Engineer: The target is glucose 1-dehydrogenase, with this sequence: MPSAGTSVKAPHPGTQGAAGTRLHGKVALVTGAAQGIGKGIALRLAQEGADIVLHVRHDDERAREAAGEIGALGRACEVVPADLAGTAAVEQLMQRALARFAAIDVLVNNAGIERHAGFLAVSEEDYDAVLDVNLKGPFFLTQAFAQALASTGRPGRIINISSVHEELPFPNFAAYCASKGGLKMLMRNIAVELAPLGITVNNVAPGAIRTPINADLLGESEKLQRLIGQIPLGRMGEPGDVAGAVAFLASDDASYITGSSLVVDGGLLWNYQEQ

The starting design is a 94-residue minibinder: GVTAFDVGDETLAELQEVIDSGILDDDSEAELREIIARYKKAAAESDDLAAEVNDFLDAAFGFANELGDQNGDDDDTHDIMVFLMFAYFAFDNR

Here is the predicted structure of the unmutated complex.
């Protein structure tokens, strides 16, 4: 066989189907990562080779369990509790992340909350709570992340976990919809502004996703699963379905994708049924 | 197909699991038990079960909002809210 740089070989048997090379050497910060979609994302990025800054609301048993699972994958994990409604806490989160890992390559804004009220009855307190966590927090955390990358000339990835409700109305969730609609336009704007720095900015917009806790309860109820049978793919999504999209957007395979919203909903958003 | 009864029944089962888990303080548990009892009575007496399920979901959301305000939107509160959003989605699209 010629030895001069033209050899093509079958994949090494030990590397076939190996998840864990796309993000080797990267560090990812994932917010709201103690459970559900956020935990699924953190685990998937760790499986792809990333070390993890695991942002949690409280350093509790769920947080420690998630960190233990990442460690079992052979990756480093730094647990950072913070209330993302406060800009000082947002700045400290990034400072702690940079102290632990020197550089952060991927930011996933997943933390979010909801409040239910008819539009005419929405309180200012509930409005502020939702906007502070779902929009203001990501705004300033993303700013701090991008500033750190810019200061060292490093490229990066920003991925926001949004919702189909960045597009689709959700009666009795006006503040939530405003926060996700705002997150969409913020994403588009900063995708343009940050592109010269080699930073891409995208949303993942999930539909109906089972969480591990809800899966335990919902998995015993075939009726509730059938209630969502209006999903064209015929099932609820799993955290892994969202996590796969995030891992793709974080990878070099997505290097030409910025300013986009990737809907992960099994076809739900566009399921129009005409009689 | 899916029915208002299916959504109401699954929501009731989930909220009972929340009570049984022991995560609620006494006042919150009492409030949630009252919401459940009110729904059970109204559903048994009503010719319009969809309206009763809607009222049940509204009351459950009010409870979840208050719980979030009380405990700083901890993970348990978030789980309850996410389930209710899912139940509401299923109800609205039945």
């Amino acid at each position: 066989m010629p030895s001069a740089g033209t050899s093509v070989k079958a994949p090494h048997p030990g590397t076939q189907g190996a998840a864990g090379t796309r993000l080797h050497g990267k560090v990812a910060l994932v917010t709201g990562a103690a459970q559900g979609i956020g935990k699924g994302i953190a685990l998937r990025l760790a499986q792809e080779g990333a070390d993890i800054v695991l942002h949690v609301r409280h350093d509790d048993e769920r947080a420690r369990e998630a960190a233990g699972e990442i460690g079992a994958l052979g990756r480093a994990c730094e647990v950072v509790p913070a209330d993302l409604a406060g800009t000082a806490a947002v700045e400290q989160l990034m400072q702690r992340a940079l102290a632990r890992f020197a550089a952060i390559d991927v930011l996933v804004n997943n933390a979010g909350i909801e409040r239910h009220a008819g539009f005419l009855a929405v309180s200012e307190e509930d409005y502020d709570a939702v906007l502070d966590v779902n929009l203001k927090g990501p705004f300033f955390l993303t700013q701090a992340f991008a500033q750190a990358l810019a200061s060292t000339g490093r490229p990066g990835r920003i991925i926001n976990i949004s919702s189909v409700h960045e597009e689709l109305p959700f009666p009795n969730f006006a503040a939530y919809c405003a926060s996700k609609g705002g997150l969409k336009m913020l994403m588009r704007n900063i995708a343009v502004e940050l592109a010269p720095l080699g930073i891409t900015v995208n949303n993942v917009a999930p539909g109906a996703i089972r969480t591990p806790i809800n899966a335990d309860l919902l998995g015993e109820s075939e009726k509730l699963q059938r209630l969502i049978g209006q999903i064209p793919l015929g099932r609820m999504g799993e955290p892994g379905d969202v996590a796969g999209a995030v891992a793709f957007l974080a990878s070099d395979d997505a290097s030409y994708i910025t300013g986009s919203s990737l809907v992960v909903d099994g076809g739900l958003l566009w399921n129009y049924q005409e009689q | 197909g899916v029915t208002a009864f299916d959504v109401g029944d699954e929501t009731l089962a989930e909220l009972q699991e929340v009570i049984d888990s022991g995560i609620l303080d006494d006042d919150s548990e009492a409030e949630l038990r009252e919401i459940i009892a009110r729904y059970k009575k109204a559903a048994a007496e009503s010719d319009d079960l969809a309206a009763e399920v809607n009222d049940f979901l509204d009351a459950a959301f009010g409870f979840a909002n208050e719980l979030g305000d009380q405990n700083g939107d901890d993970d348990d509160t978030h789980d309850i809210m996410v389930f209710l959003m899912f139940a509401y989605f299923a109800f609205d699209n039945r």

Where does it sit?

Analyst: Its helix 4 lies along target loops bearing Glu114, Phe170 and Phe173. Helix 3 meets the target's Arg115 and His116, and helix 1 rests against the target helix carrying Lys223 and Leu224. All structures and shifts in binding here are computed predictions, with no laboratory measurement behind them.

Engineer: What does Glu17→Asp do in the binder's helix 1?

Analyst: Glu17 has no stable contact with the target, and the mutant comes out level in the prediction. Asp17 makes none either, which probably explains the tolerance, although the binder's Asp73 loses a backbone hydrogen bond to target Arg57. The starting design remains the parent, on which the next mutant is built.

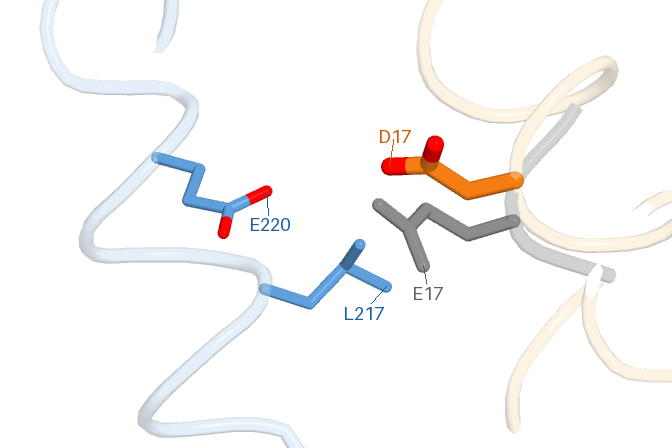
Glu17→Asp, with the old side chain in gray, the new in orange, and target Leu217 and Glu220 in blue. In every panel, a dashed line is a polar contact in that particular model; the text counts only contacts that most of the models share.

Engineer: And Asp73→Gln, in the loop before helix 4?

Analyst: Asp73 forms a salt bridge with target Arg115, touches Ile113 and has that backbone bond to Arg57. The mutant falls behind in the prediction, so Asp73 stays. No reliable pose emerges, but a longer, neutral glutamine presumably cannot replace the charge pairing.

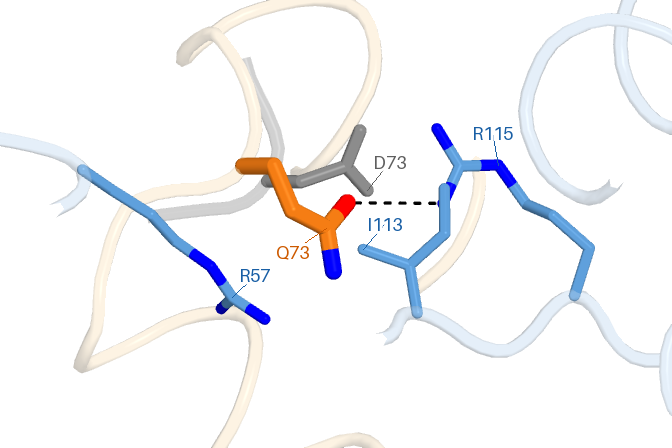
Asp73→Gln beside target Arg57, Ile113 and Arg115.

Engineer: What about Asp6→Glu/Glu10→Pro in helix 1?

Analyst: Asp6 makes a salt bridge with target Lys223, and Glu10 leans on Leu224. The prediction puts the pair behind the parent, with its placement uncertain. Proline lacks the backbone NH a helix uses and may distort this one, but neither change is isolated.

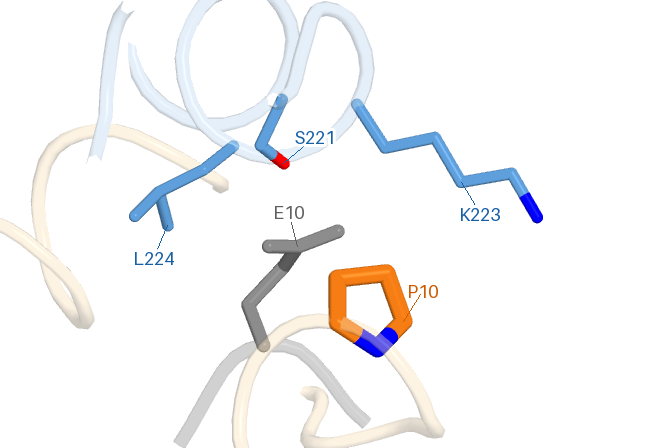
Glu10→Pro, overlaid on the parent's pose, near target Ser221, Lys223 and Leu224.

Engineer: How does Asp6→Trp fare?

Analyst: This replaces the same partner of target Lys223, and it comes out behind. The model cannot place it with confidence. Lost charge or added bulk could be responsible, and the parent keeps Asp6.

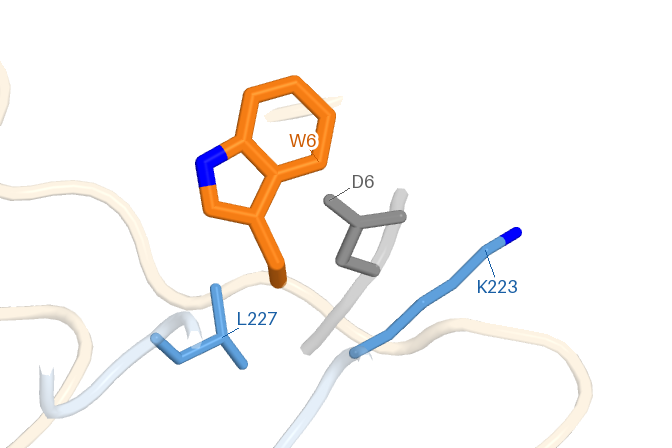
Asp6→Trp, overlaid on the parent's pose, with target Lys223 and Leu227.

Engineer: What happens with Phe61→Val in helix 3?

Analyst: Phe61 rests against the target's His116 and Phe173. Valine lands behind in the prediction and is dropped. There is no dependable pose, but a short, branched side chain probably cannot reach both rings, and it also suits a helix less well.

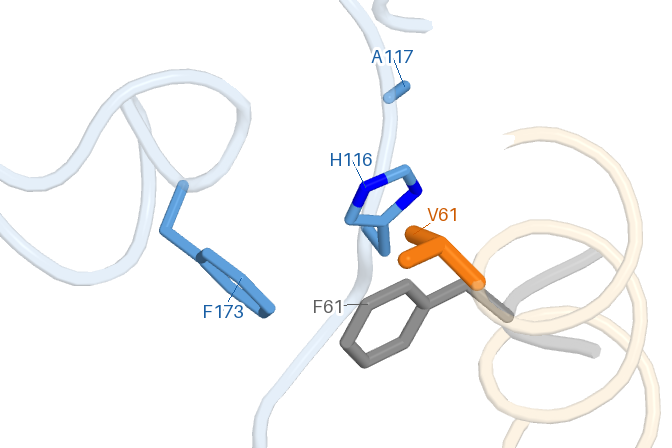
Phe61→Val, overlaid on the parent's pose, with target His116, Ala117 and Phe173.

Engineer: And Glu10→Val, back in helix 1?

Analyst: Glu10 lies against target Leu224. This mutant comes out ahead in the prediction and becomes the parent. Val10 touches Lys223, Leu224 and Leu227, suggesting that this patch prefers a nonpolar neighbour to a carboxylate. The binder's Asp9 takes over the Lys223 salt bridge from Asp6, while its Asp75 and Asp79 lose polar links to target Arg62.

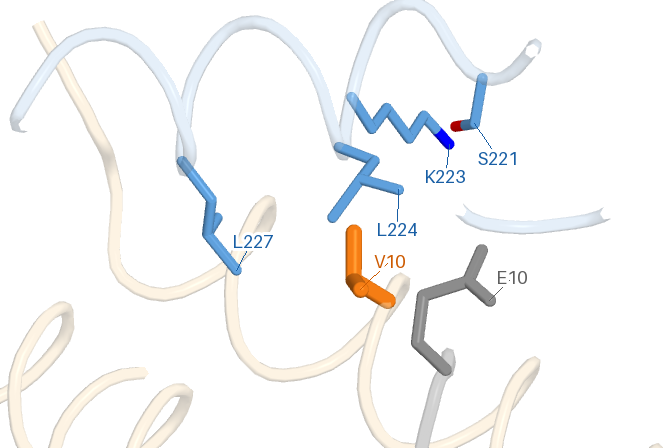
Glu10→Val among target Ser221, Lys223, Leu224 and Leu227.

Engineer: What of Asn65→Ser/Phe89→Ile?

Analyst: Asn65, in helix 3, touches target Arg115 and His116 and hydrogen-bonds to the latter's backbone. Phe89, in helix 4, nestles against target Leu168, Phe170 and Leu268. The mutant comes out far behind and is discarded, with no trustworthy pose. Shrinking both side chains may loosen two anchors, though their shares cannot be separated.

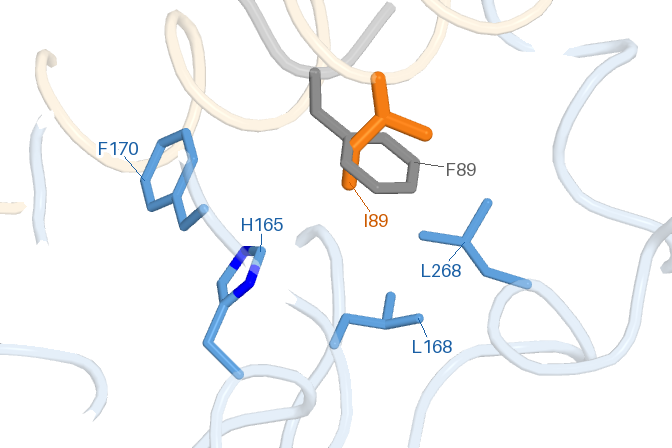
Phe89→Ile with target His165, Leu168, Phe170 and Leu268.

Engineer: How about Phe83→Asp in helix 4?

Analyst: Phe83 only grazes target Asn214. The prediction places the mutant far behind, so phenylalanine stays. That slim contact does not explain the result, and the new pose is uncertain. Perhaps aspartate destabilizes the helix or puts a charge in nonpolar surroundings.

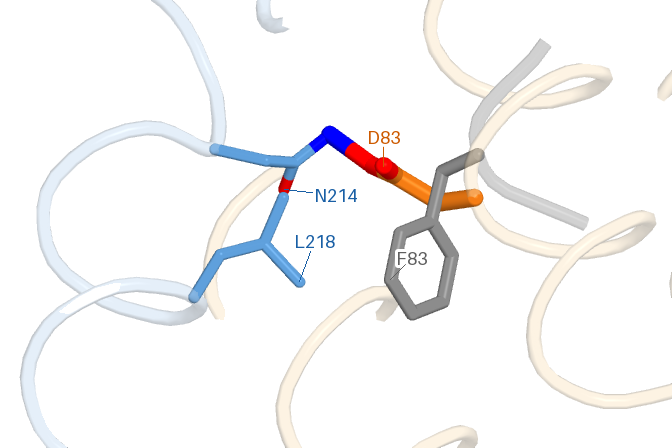
Phe83→Asp near target Asn214 and Leu218.

Engineer: And Met81→Lys, on the same helix?

Analyst: Met81 sits against target Glu114 and Phe173. The mutant ties with the parent and is not carried forward. Lys81 gives up those contacts and lies near the target's positive Arg115, while binder Asp58 replaces Asn65 as a hydrogen-bond partner of target His116. Gains and losses may cancel.

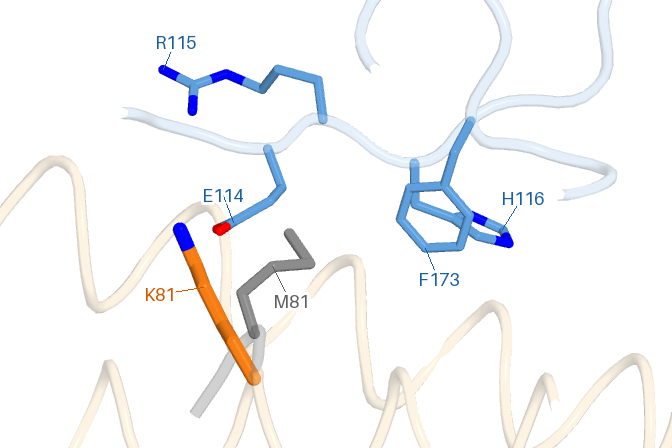
Met81→Lys with target Glu114, Arg115, His116 and Phe173.

Engineer: What does Asp92→Leu do, near the end of helix 4?

Analyst: Asp92 has no lasting contact with the target. Leucine moves ahead in the prediction and joins Val10 in the parent. It lies against target Phe170 and Pro171, probably extending the buried nonpolar surface. The binder's Phe83 also picks up target Leu217, and its Tyr88 picks up Phe173, although Val10 leaves Leu224.

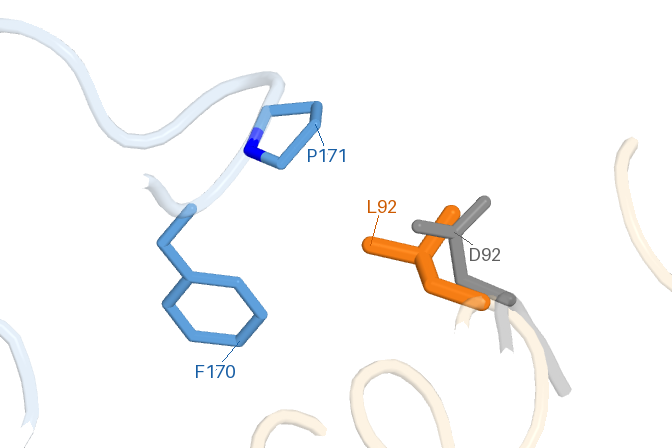
Asp92→Leu beside target Phe170 and Pro171.

Engineer: What about Asp76→Asn/Phe86→Leu, both in helix 4?

Analyst: Asp76 forms a salt bridge with target Arg62, and Phe86 fits against Ala208, Leu227 and Met236. This pair ends up far behind, without a credible pose, and the parent stands. Neutralizing the acid, underfilling the hydrophobic patch, or both could account for it.

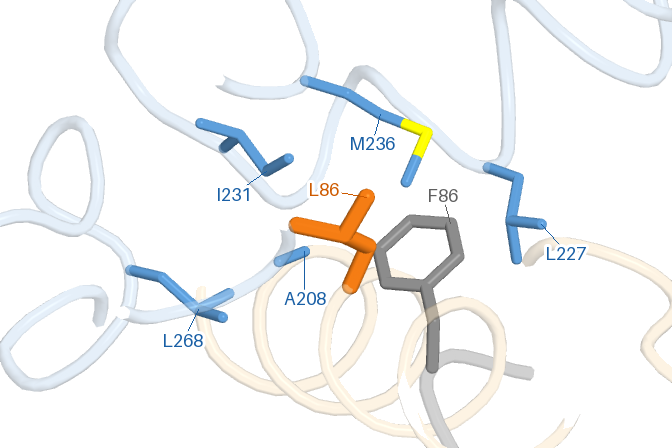
Phe86→Leu, overlaid on the parent's pose, with target Ala208, Leu227, Ile231, Met236 and Leu268.

Engineer: And Phe89→Val/Leu92→Met?

Analyst: In this parent, Phe89 contacts target His165, Leu168, Phe170 and Leu268, while Leu92 covers Phe170 and Pro171. The mutant comes out behind in the prediction and is set aside. Met92 keeps leucine's partners, but Val89 reaches only Phe170, and binder Ala90 loses a backbone hydrogen bond to target Gln230. The contacts hint at a cost from removing the ring, though the paired changes leave the cause open.

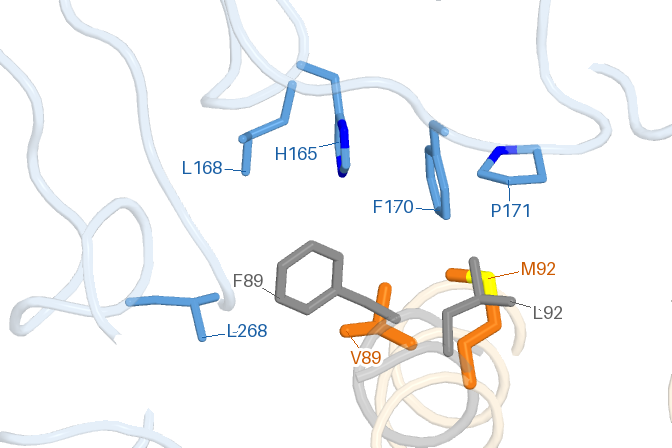
Phe89→Val/Leu92→Met with target His165, Leu168, Phe170, Pro171 and Leu268.

Engineer: How does Asp79→Glu do in helix 4?

Analyst: Here Asp79 again pairs with target Arg62, and it touches Thr211 and Ile213. The prediction is about even, so the parent is unchanged. Glu79 keeps those contacts and adds Gln35 and Pro212. Either acid seems to serve, and extra contacts need not mean stronger predicted binding.

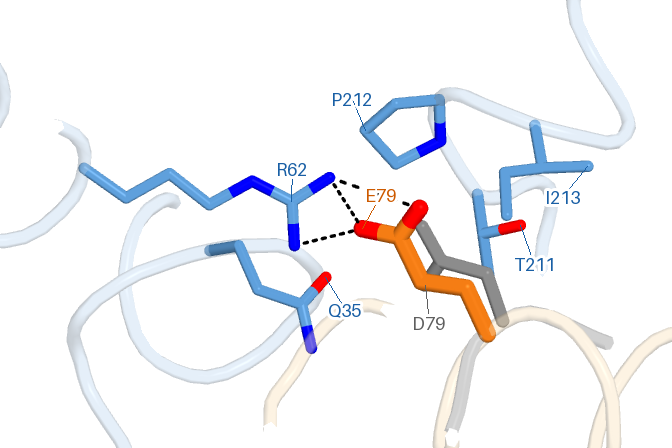
Asp79→Glu with target Gln35, Arg62, Thr211, Pro212 and Ile213.

Engineer: What happens with Asp69→Arg in helix 3?

Analyst: Asp69 forms a salt bridge with target Arg115 but lies close to the target's negative Asp126. The reversal comes out ahead and is carried forward. Arg69 pairs with Asp126 and now has Arg115 as a like-charged neighbour. The trade may pay because target Glu125 adds negative charge nearby. Farther off, binder Phe5 meets target Lys223, and Val10 regains Leu224.

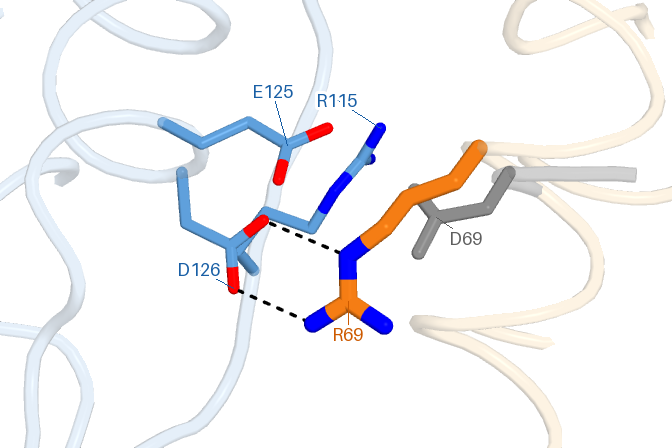
Asp69→Arg near target Arg115, Glu125 and Asp126.

Engineer: And Val82→Gln/Ala87→Ile in helix 4?

Analyst: Val82 touches target Thr211, while Ala87 has no consistent target partner. The prediction puts this mutant ahead, and both changes are kept. Gln82 hydrogen-bonds to target Glu114, and Ile87 reaches Leu227. The binder's Phe83 also gains target Leu224 and Met236. The polar bond and the added nonpolar contact could each help, but neither change can be credited alone.

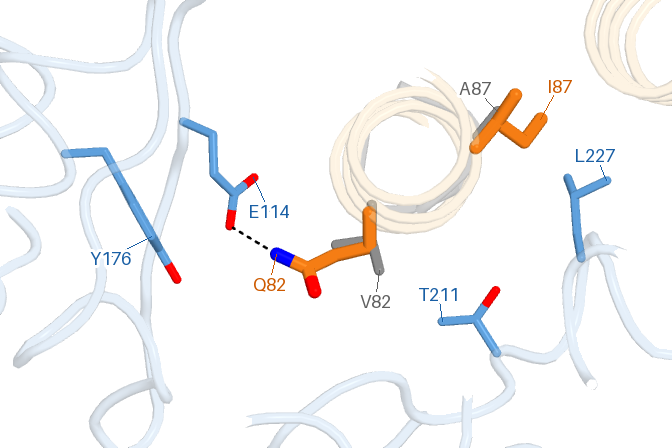
Val82→Gln/Ala87→Ile with target Glu114, Tyr176, Thr211 and Leu227.

Engineer: Which design is best overall?

Analyst: The one carrying Glu10→Val/Asp69→Arg/Val82→Gln/Ala87→Ile/Asp92→Leu. It comes out far ahead of the start in the prediction, with a confidently modelled interface. Its sequence is: GVTAFDVGDVTLAELQEVIDSGILDDDSEAELREIIARYKKAAAESDDLAAEVNDFLDAAFGFANELGRQNGDDDDTHDIMQFLMFIYFAFLNR

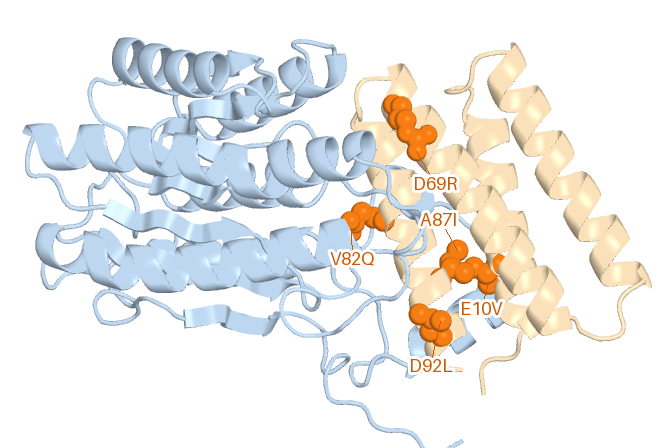
The final complex, with the target in pale blue, the binder in pale orange, and side chains that differ from the start as orange spheres.

Engineer: So what does this target want from a binder?

Analyst: The predictions favor large nonpolar side chains along helix 4. The binder's Phe83, Phe86 and Ile87 cover the target patch around Leu227 and Met236, while its Met85, Tyr88, Phe89 and Leu92 gather around target Phe170. Valine at binder position 10 and an aromatic ring at 61 extend that packing from the other helices.

Around this core, they favor polar groups matched to their surroundings: acids at binder positions 73 and 76 for target Arg115 and Arg62, and arginine at 69 for Asp126. The amides at 65 and 82 supply hydrogen bonds to target His116 and Glu114, though the evidence for 65, 76, 82, 86, 87 and 89 comes only from paired changes.

The changes at 17, 79 and 81 make little predicted difference. The predictions argue against aspartate at 83, tryptophan at 6, glutamine at 73 and valine at 61, and against combinations that put proline in helix 1 or shrink Phe86 or Phe89.